# Refining a minibinder against a bacterial purine nucleoside phosphorylase

The target is a bacterial protein annotated as a purine nucleoside phosphorylase, and the binder is a helical miniprotein of 82 residues. All structures and binding effects described here are predictions, and none has been measured.

Target sequence: MLVCIDGNDVLAGFSTKDGGVSSGIYESLNLATHVGDDIKNVFENREILKQKIGAKKLIFMDQIHSDIVCEISSIDDEISPCDAIITKLKNVALCTITADCSPVLVYDKFTKKIAAIHAGRAGVVSHIVSKTIKKMGSESLNLKVIIGANISGNCYDIGDLDLGEFNKFKNKTKFDMNAALKYELDSLGVRDYEFSGICTHCDERFFSYRKDGVTGRFCGFIMLKDGLS

Starting binder: QAIASFLWNRPTFSDSELRALLELIEAASGQDGALRRIYREARRRTRGGSLRAFIETFFELYQEYQRRRAADDDDDDARRRQ

Folding the sequences together gives this model.
């Protein structure tokens, strides 16, 4: 896994293909239950990741490529389908699975809220990042935002698909989600953000739907730590 | 998909296989909200029925879920896969 934040209060990063038990097109650390992998392998892979993170629990969303934002206040809360999730719970890792879509991890240094966001093309153009930050009730200057490995604008060919106002982030047929996300974060007044700069289509360490079609998923993760540890 | 297709095309299971599948389903449902919803719906549809009926219903709903998620992923990718 790649760690982006390892502080006293928060751990954030993203997984790679390595260190799992899956084989073939899911080799090896597939975290998705919906892509045709053996469920036993996915369950074992999630346990491996949980141990590496040091989390008491991993929370995965039923991601539907929406702009729906959920919030939990207990590990027993029922989570409706959504593409972003917010919590103040400690030792619970919020996870967003992806293979090309942008994992966006948000930490509010003042309120100690965290969020994990699945930002694909649909989520980006519907402003899921802004909607999540608004639902967190956060002041932008208190935020740290990480954008993990995703498909780069050089690799994300969407043809003539009309993105409305987001067409300014297309170069001919290619959509630059990082440019769109940067523009949105700047517009919100977020100053403390960081892009991994890793393209999932090009970097063999990551699953890519655009590259391979049916394949596994990696995740972005964020967890509040108990400061007494 | 290969595991789900394999299980679907295998019309008979021993009692020990059914128990092993149930343990797997319960463990997975405890760690995944979508699988938990599928679990609850399968229980609702097979109330008063056999373990076999429950397991078959669970995997039927799971295959529907996989198909919906695959279609959503393909649509978001904006590349028309065949």
């Amino acid at each position: 896994m790649l760690v982006c934040i390892d502080g006293n209060d928060v751990l954030a990063g993203f997984s790679t293909k390595d260190g799992g038990v899956s084989s073939g097109i899911y080799e090896s650390l597939n975290l998705a239950t919906h892509v045709g992998d053996d469920i036993k392998n996915v369950f074992e892979n999630r346990e491996i990741l949980k141990q590496k993170i040091g989390a008491k629990k991993l929370i995965f969303m039923d991601q539907i490529h929406s702009d729906i934002v959920c919030e939990i206040s207990s590990i027993d809360d029922e989570i409706s389908p959504c593409d972003a999730i917010i919590t103040k719970l400690k030792n619970v890792a919020l996870c967003t699975i992806t293979a090309d879509c942008s994992p966006v991890l948000v930490y509010d240094k003042f309120t100690k809220k965290i969020a994990a966001i699945h930002a694909g093309r649909a989520g980006v153009v519907s402003h899921i990042v802004s909607k999540t930050i608004k639902k967190m009730g956060s002041e932008s200057l208190n935020l740290k935002v990480i954008i993990g490995a995703n498909i780069s604008g050089n690799c994300y060919d969407i043809g003539d698909l009309d993105l409305g106002e987001f067409n300014k982030f297309k170069n001919k047929t290619k959509f630059d989600m990082n440019a769109a996300l940067k523009y949105e974060l700047d517009s919100l007044g977020v100053r403390d953000y960081e892009f991994s700069g890793i393209c999932t289509h090009c970097d063999e360490r990551f699953f890519s739907y655009r590259k391979d079609g049916v394949t596994g998923r990696f995740c972005g993760f964020i967890m509040l730590k108990d400061g007494l540890s | 998909q290969a595991i789900a297709s394999f299980l679907w095309n295998r019309p008979t299971f021993s009692d020990s296989e059914l128990r092993a599948l149930l343990e797997l389903i319960e463990a997975a449902s405890g760690q995944d909200g979508a699988l938990r919803r599928i679990y609850r719906e399968a229980r609702r549809r097979t109330r008063g029925g056999s373990l076999r009926a429950f397991i078959e219903t669970f995997f039927e709903l799971y295959q529907e879920y996989q198909r919906r998620r695959a279609a959503d992923d393909d649509d978001d990718d904006a590349r028309r896969r065949q």

The site on the target is mostly loops. At one end, a helix presents Ile39, Lys40, Phe43 and Arg46. Nearby loops carry Thr33, His34, Asp62 to His65, and Glu78 to Pro81, while Arg121, Tyr156, Tyr209 and Arg210 lie farther along. The binder meets this surface with helices 2, 3 and 4 and a short tail.

Each variant is built on the best design so far and compared with it. Residues belong to the binder unless identified as the target's.

## 1. Asp72→Glu/Arg79→Trp

This pair is inferior by the score and is set aside. In helix 4, Glu72 rests against target Ile64, which the shorter Asp only grazed. In the tail, Arg79 had hydrogen-bonded to the backbone of target Tyr209 and Arg210, whereas Trp bonds to the backbone of target Asp157 and lies across its neighbors. Asp76 gains a salt bridge to target Arg121 but loses its bonds to the backbone there. The new packing may not repay the lost hydrogen bonds.

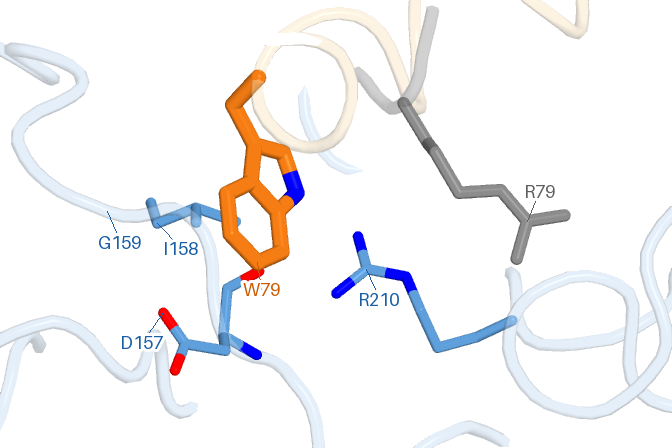
Arg79→Trp near target Asp157, Ile158 and Arg210, with the old binder laid onto the new pose, the old side chain gray, the new one orange and target residues blue. These views use one predicted model apiece and draw its polar contacts as dashes; the text follows the consensus of the predictions, so the two can differ.

## 2. Gln1→Thr/Ala34→Arg/Gln66→Asn/Arg69→His

The calculation disfavors these replacements, so the starting design stays. No reliable binding pose emerges, leaving only the old contacts to read. Gln1 had no steady partner, Ala34 in helix 3 sat against target Asp62, and Gln66 and Arg69 in helix 4 leaned on target His34. Arg69 also formed a salt bridge with target Asp62, which a shorter, mostly neutral His would struggle to keep.

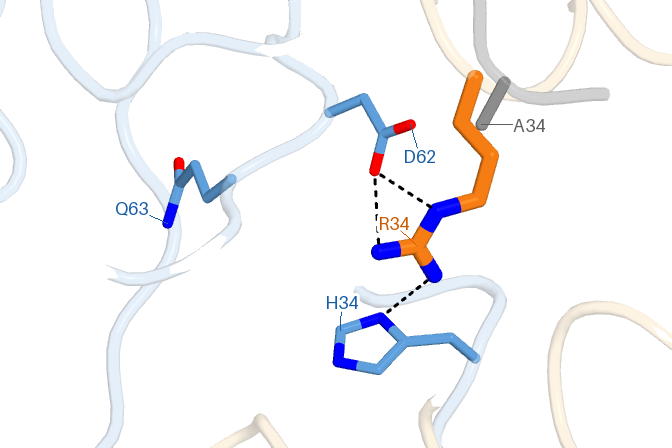
Ala34→Arg beside target His34, Asp62 and Gln63.

## 3. Leu35→Lys/Asp72→Lys/Asp73→Pro/Asp77→Ser

This combination is expected to hurt badly and is dropped. Its placement on the target is uncertain, but there are several plausible costs. Lys35 puts a charge where Leu touched target Thr33. Asp73 and Asp77 give up salt bridges to target Arg217 and Arg210, respectively, and proline tends to break a helix. Asp72 had little contact to lose.

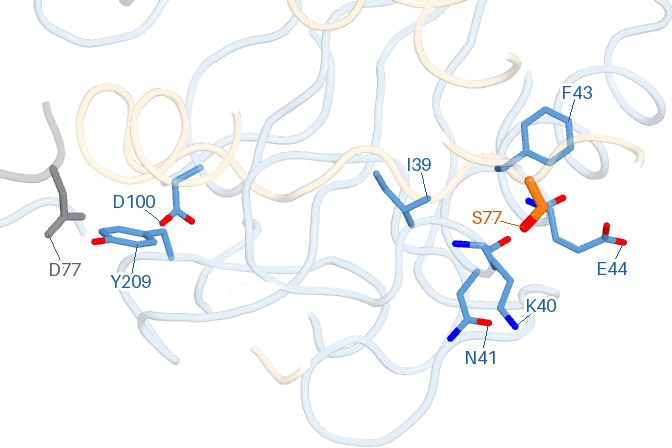
Asp77→Ser, with the variant laid onto the earlier pose and target residues including Asp100 and Tyr209 drawn.

## 4. Arg79→His

The variant is inferior by the score and is not kept. The model cannot place it with confidence. Removing a positive charge beside target Arg210 might seem attractive, but Arg79 also donates hydrogen bonds to the target backbone there. Neither His nor the earlier Trp offers the same long, flexible donor, which may matter more than the repulsion.

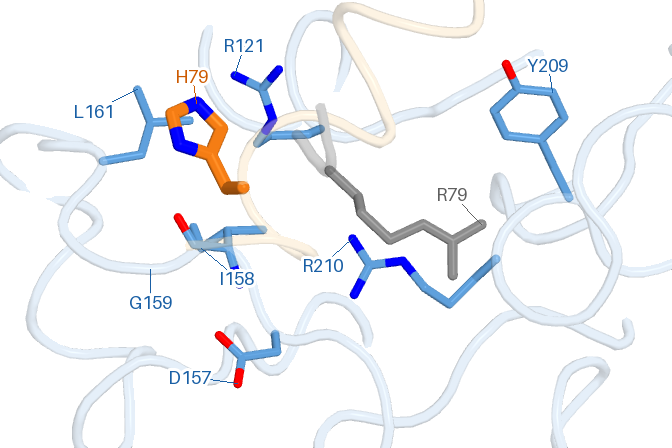
Arg79→His, laid onto the earlier pose, near target Ile158, Tyr209 and Arg210.

## 5. Gln31→Val/Asp74→Ile

The calculation strongly disfavors this pair, and it is discarded. Gln31 in helix 2 lay against target Phe43, and Asp74 hydrogen-bonded to target Tyr209. Val has less reach, Ile cannot make that bond, and both branch near the backbone, which can be awkward in helices. With no dependable pose, their effects cannot be separated.

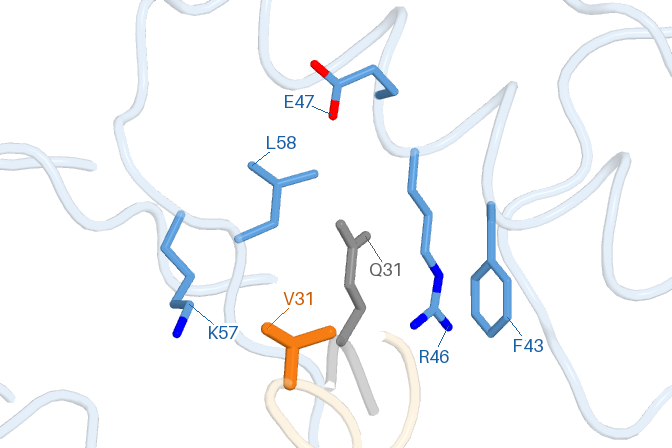
Gln31→Val near target Phe43, Arg46 and Lys57.

## 6. Gly33→Gln

This replacement is expected to help, and the variant becomes the best design so far. Gly33, at the start of helix 3, had no lasting contact. Gln reaches target Ile79, packing against it and hydrogen-bonding to its backbone. An amide suits the exposed backbone of a loop, and replacing flexible glycine may also steady the helix.

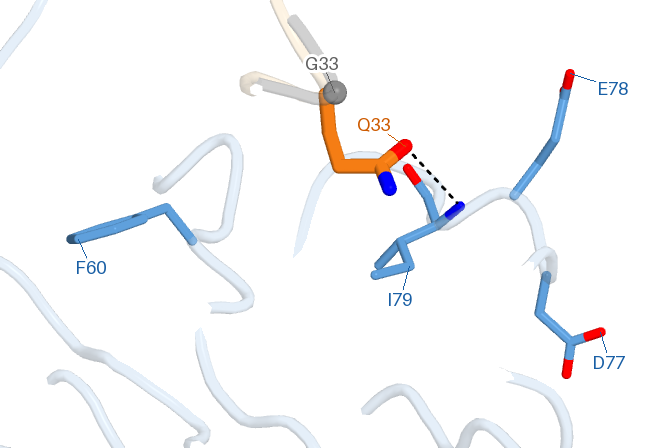
Gly33→Gln beside target Phe60, Glu78 and Ile79.

## 7. Arg69→Tyr/Asp76→Ala

By the score, this variant is far inferior, so the Gln33 design stands. Tyr69 contacts target His34 and Ile64 but lacks the hydrogen bond Arg made to the backbone of target Gln63. Ala76 makes no steady contact, whereas Asp touched target His65 and bonded to target Arg121, Ala122 and Tyr156. The binder shifts, and both Gln33 and Arg37 lose their bonds to target Ile79. Either replacement could be responsible.

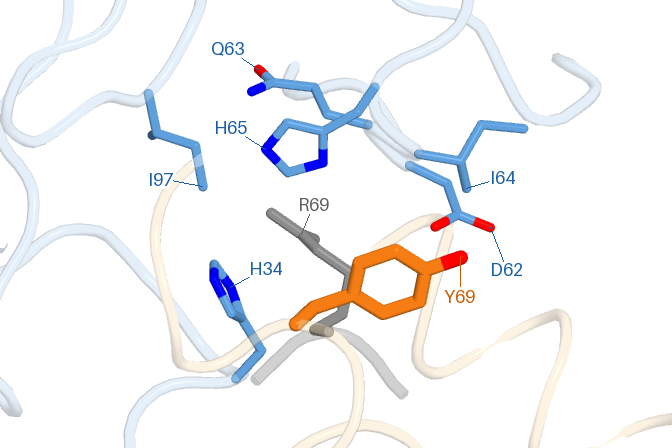
Arg69→Tyr among target His34, Asp62, Gln63 and Ile64.

## 8. Ala4→Asn/Ala28→Phe

The calculation favors this pair, and both replacements are carried forward. Position 4, in helix 1, has no steady contact before or after in this comparison. In helix 2, Ala28 reached only target Phe43, while Phe also covers target Ile39 and Lys40. A broad ring suits those hydrophobic side chains and the lysine's carbon stem. Phe28 is the likelier source of the gain, although it is not tested alone.

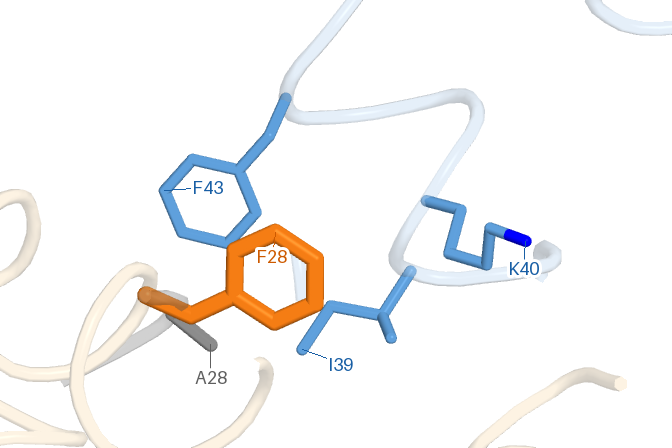
Ala28→Phe against target Ile39, Lys40 and Phe43.

## 9. Arg69→Phe

This replacement is expected to hurt severely and is not adopted. Like Tyr, Phe settles against target His34 and Ile64, giving up the bond to the backbone of target Gln63 and the salt bridge to target Asp62. The binder shifts again, breaking the bonds from Gln33 to target Ile79 and from Asp73 to target His34. Since Phe is the only change, it implicates position 69 directly. With His and Tyr also in disfavored variants, this polar spot seems to need arginine's reach and hydrogen-bond donors.

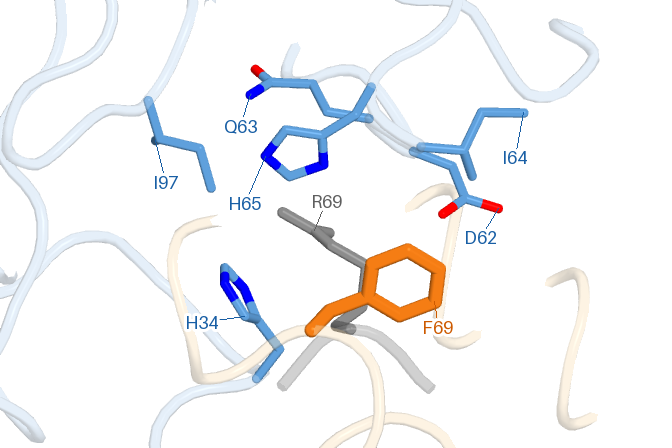
Arg69→Phe among target His34, Asp62, Gln63 and Ile64.

## 10. Ala78→Pro

The calculation disfavors the variant, and Ala stays. Both residues touch target Ile158 from just beyond helix 4, so the differences lie next door. Asp76 loses its bonds to the backbone of target Arg121 and Ala122, and the backbone of Asp77 lets go of target Arg210. Proline's rigid ring may restrict how this stretch can fit the site.

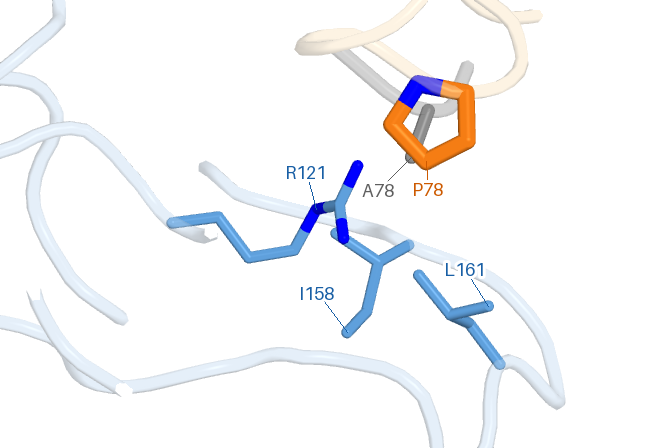
Ala78→Pro near target Arg121, Ile158 and Leu161.

## 11. Arg37→Tyr/Tyr65→Val

This pair is far inferior by the score and goes no further. No trustworthy pose is found. Arg37 in helix 3 had formed a salt bridge with target Asp62 and rested on target Pro81, while Tyr65 in helix 4 touched target His34. Losing the positive charge is a plausible cost, though the much smaller Val may contribute.

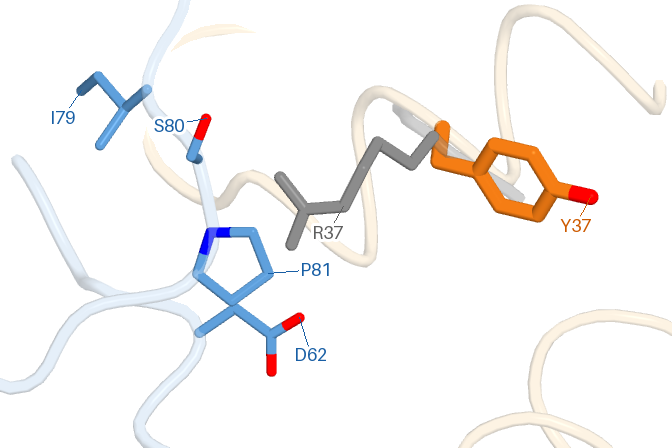
Arg37→Tyr near target Asp62, Ile79 and Pro81.

## 12. Ala2→Gly/Gly30→Glu/Arg36→Lys/Ala70→Leu

These replacements are favored by the calculation, giving a new best design so far. All are at the margins of the interface. Gly2 brushes target Gly36 instead of Asp38, Glu30 remains barely in touch with target Lys57, and Leu70 grazes target Arg217 as well as His34. Arg36 had placed a like charge near target Lys57, whereas Lys36 makes no steady contact.

Elsewhere, Asp74 and Asp76 add packing on target Tyr209 and Arg121, while Tyr65 eases off target His34. Reduced repulsion may help, but the contacts do not single out a cause.

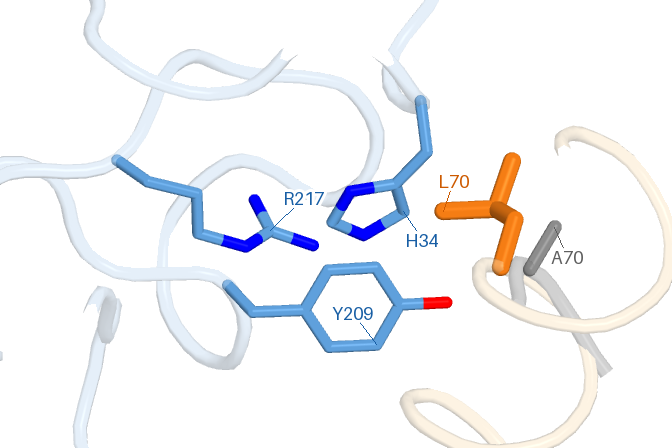
Ala70→Leu near target His34, Tyr209 and Arg217.

## 13. Ile3→Phe/Ala34→Leu/Asp73→Val/Asp76→Glu

The score marks this variant as far inferior, and none of it is retained. Phe3 touches target Ile39 instead of Asp38, and Leu34 meets target Asp62 as Ala did. Val73 rests on target Tyr209 but forfeits Asp's hydrogen bonds to target His34 and His65 and its salt bridge to target Arg217. Glu76 keeps its charge yet loses the bonds to target Ala122 and Tyr156. These losses suggest that both the charge and the short length of the aspartates matter.

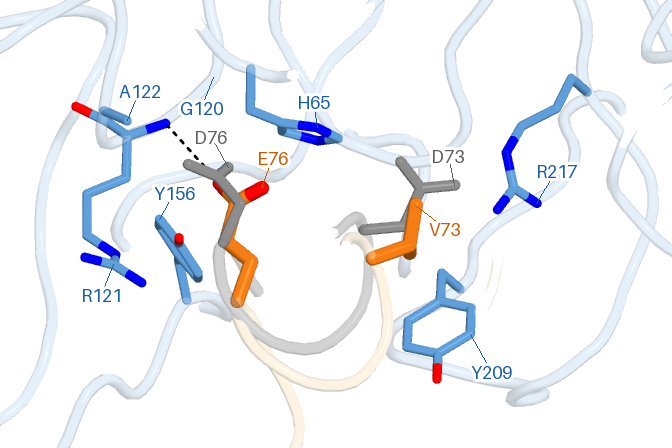
Asp76→Glu and Asp73→Val near target His65, Arg121, Tyr156, Tyr209 and Arg217.

## 14. Ile3→Leu/Asn4→Ser/Asp32→Ser/Arg37→Asn

A large predicted loss puts this variant out: it is expected to hurt badly, and its pose is unresolved. In the best design so far, Ile3 and Asn4 touch target Asp38 and Ile39. Asp32, in the loop before helix 3, pairs with target Arg46, and Arg37 pairs with target Asp62. Short, neutral Ser and Asn can form neither salt bridge, which probably contributes.

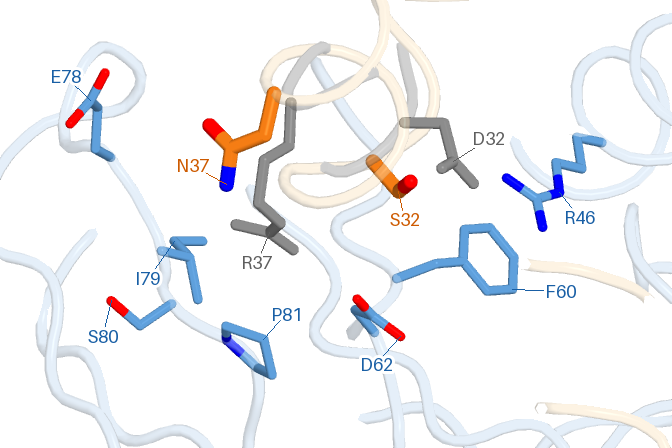
Arg37→Asn and Asp32→Ser, laid onto the earlier pose, near target Arg46, Asp62 and Ile79.

## 15. Leu24→Phe/Ala78→Pro

The calculation disfavors this pair, so it is left behind. Leu24 in helix 2 only skimmed target Lys40, while Phe covers target Ile39, Lys40 and Phe43. However, Phe28 loses target Lys40, and Asp32 and Leu35 lose target Phe43, so the new ring may largely displace existing contacts. Pro78, already disfavored alone, here leaves target Ile158 and barely reaches target Arg121 and Arg210.

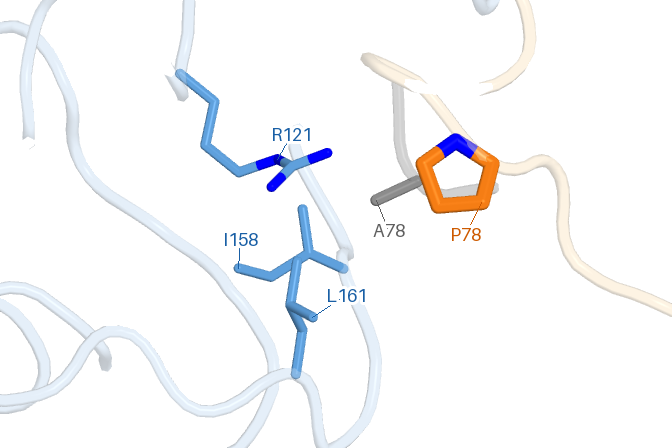
Ala78→Pro with target Arg121, Ile158 and Leu161.

## 16. Gln31→Ser/Tyr65→Asn

This variant is inferior by the score and is not taken up. Ser31 trades Gln's packing on target Phe43 for a hydrogen bond between its backbone and that of target Phe60. Asn65 keeps only a faint contact with target Asp62. Ala27 and Gln33 gain contacts, but Asp32 and Leu35 slip off target Phe43, and Phe28 off target Lys40. As with Val31, a shorter side chain may cover this patch less well.

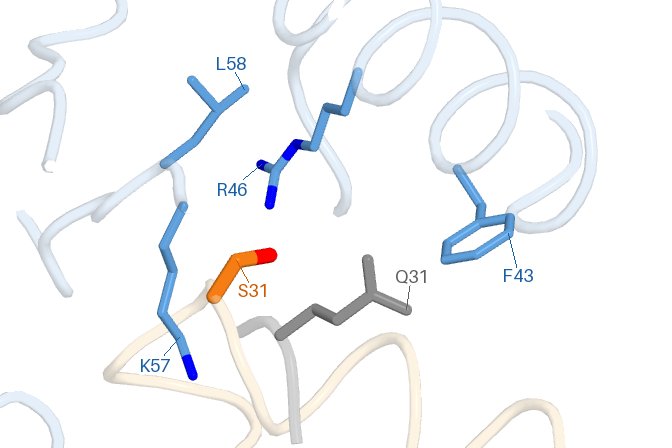
Gln31→Ser near target Phe43, Arg46 and Lys57.

## 17. Leu24→Phe/Tyr65→Asn

Together these replacements are expected to hurt, and the best design so far is unchanged. Phe24 adds packing on target Ile39 and Lys40, while Asn65 again only brushes target Asp62. Arg69, a helical turn from position 65, loses its packing and hydrogen bond with target Gln63. Tyr65 may support the local structure despite its light target contact, but neither replacement is tested alone.

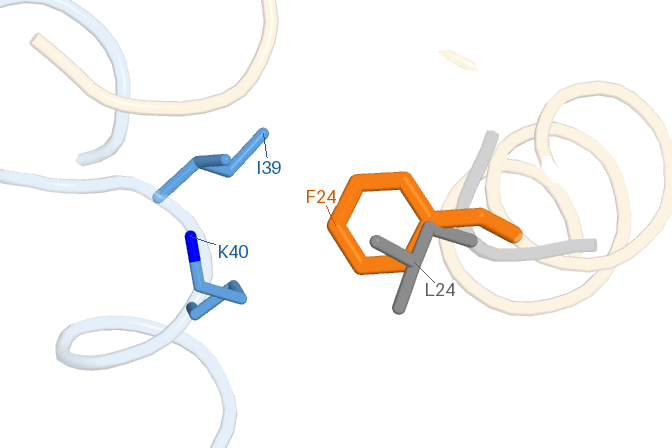
Leu24→Phe beside target Ile39 and Lys40.

## The resulting design

The best design overall is variant 12, carrying Ala2→Gly/Ala4→Asn/Ala28→Phe/Gly30→Glu/Gly33→Gln/Arg36→Lys/Ala70→Leu. It is far superior to the starting binder by the score, and its interface is predicted with confidence.

Final binder: QGINSFLWNRPTFSDSELRALLELIEAFSEQDQALKRIYREARRRTRGGSLRAFIETFFELYQEYQRRRLADDDDDDARRRQ

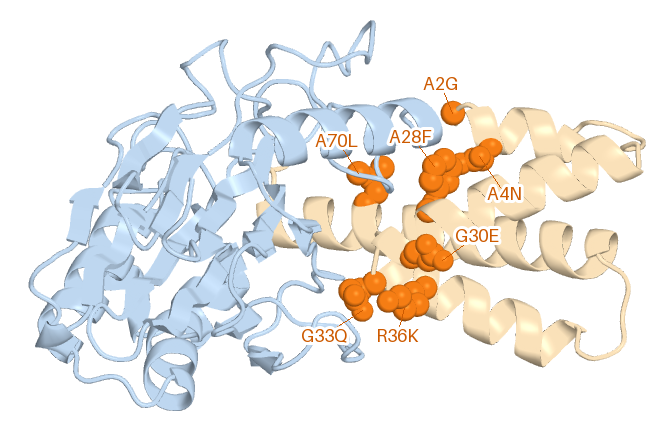
The whole final complex, with the target pale blue, the binder pale orange and side chains that differ from the start as orange spheres.

## What this target wants

Over target Ile39, Lys40 and Phe43, the predictions favor hydrophobic cover from an aromatic ring at position 28, flanked by Gln31 and Leu35. Asp32 adds a salt bridge to target Arg46. Another ring at position 24 brings no net gain in the pairs tried.

Along the target's central loops, they favor long polar side chains. Gln33 and Arg37 bond to the backbone of target Ile79, Arg37 also pairs with target Asp62, and Arg69 reaches the backbone of target Gln63. At the end of helix 4, they favor keeping the aspartates at 73, 74, 76 and 77 among the target's histidines, arginines and tyrosines, followed by Ala78 and Arg79 in the tail.

The clearest things to avoid, each disfavored alone, are Phe69, Pro78 and His79. Combined replacements also caution against removing salt bridges or shrinking Gln31 and Tyr65. Overall, the predictions favor adding contact where small side chains leave room, while preserving the polar network already in place.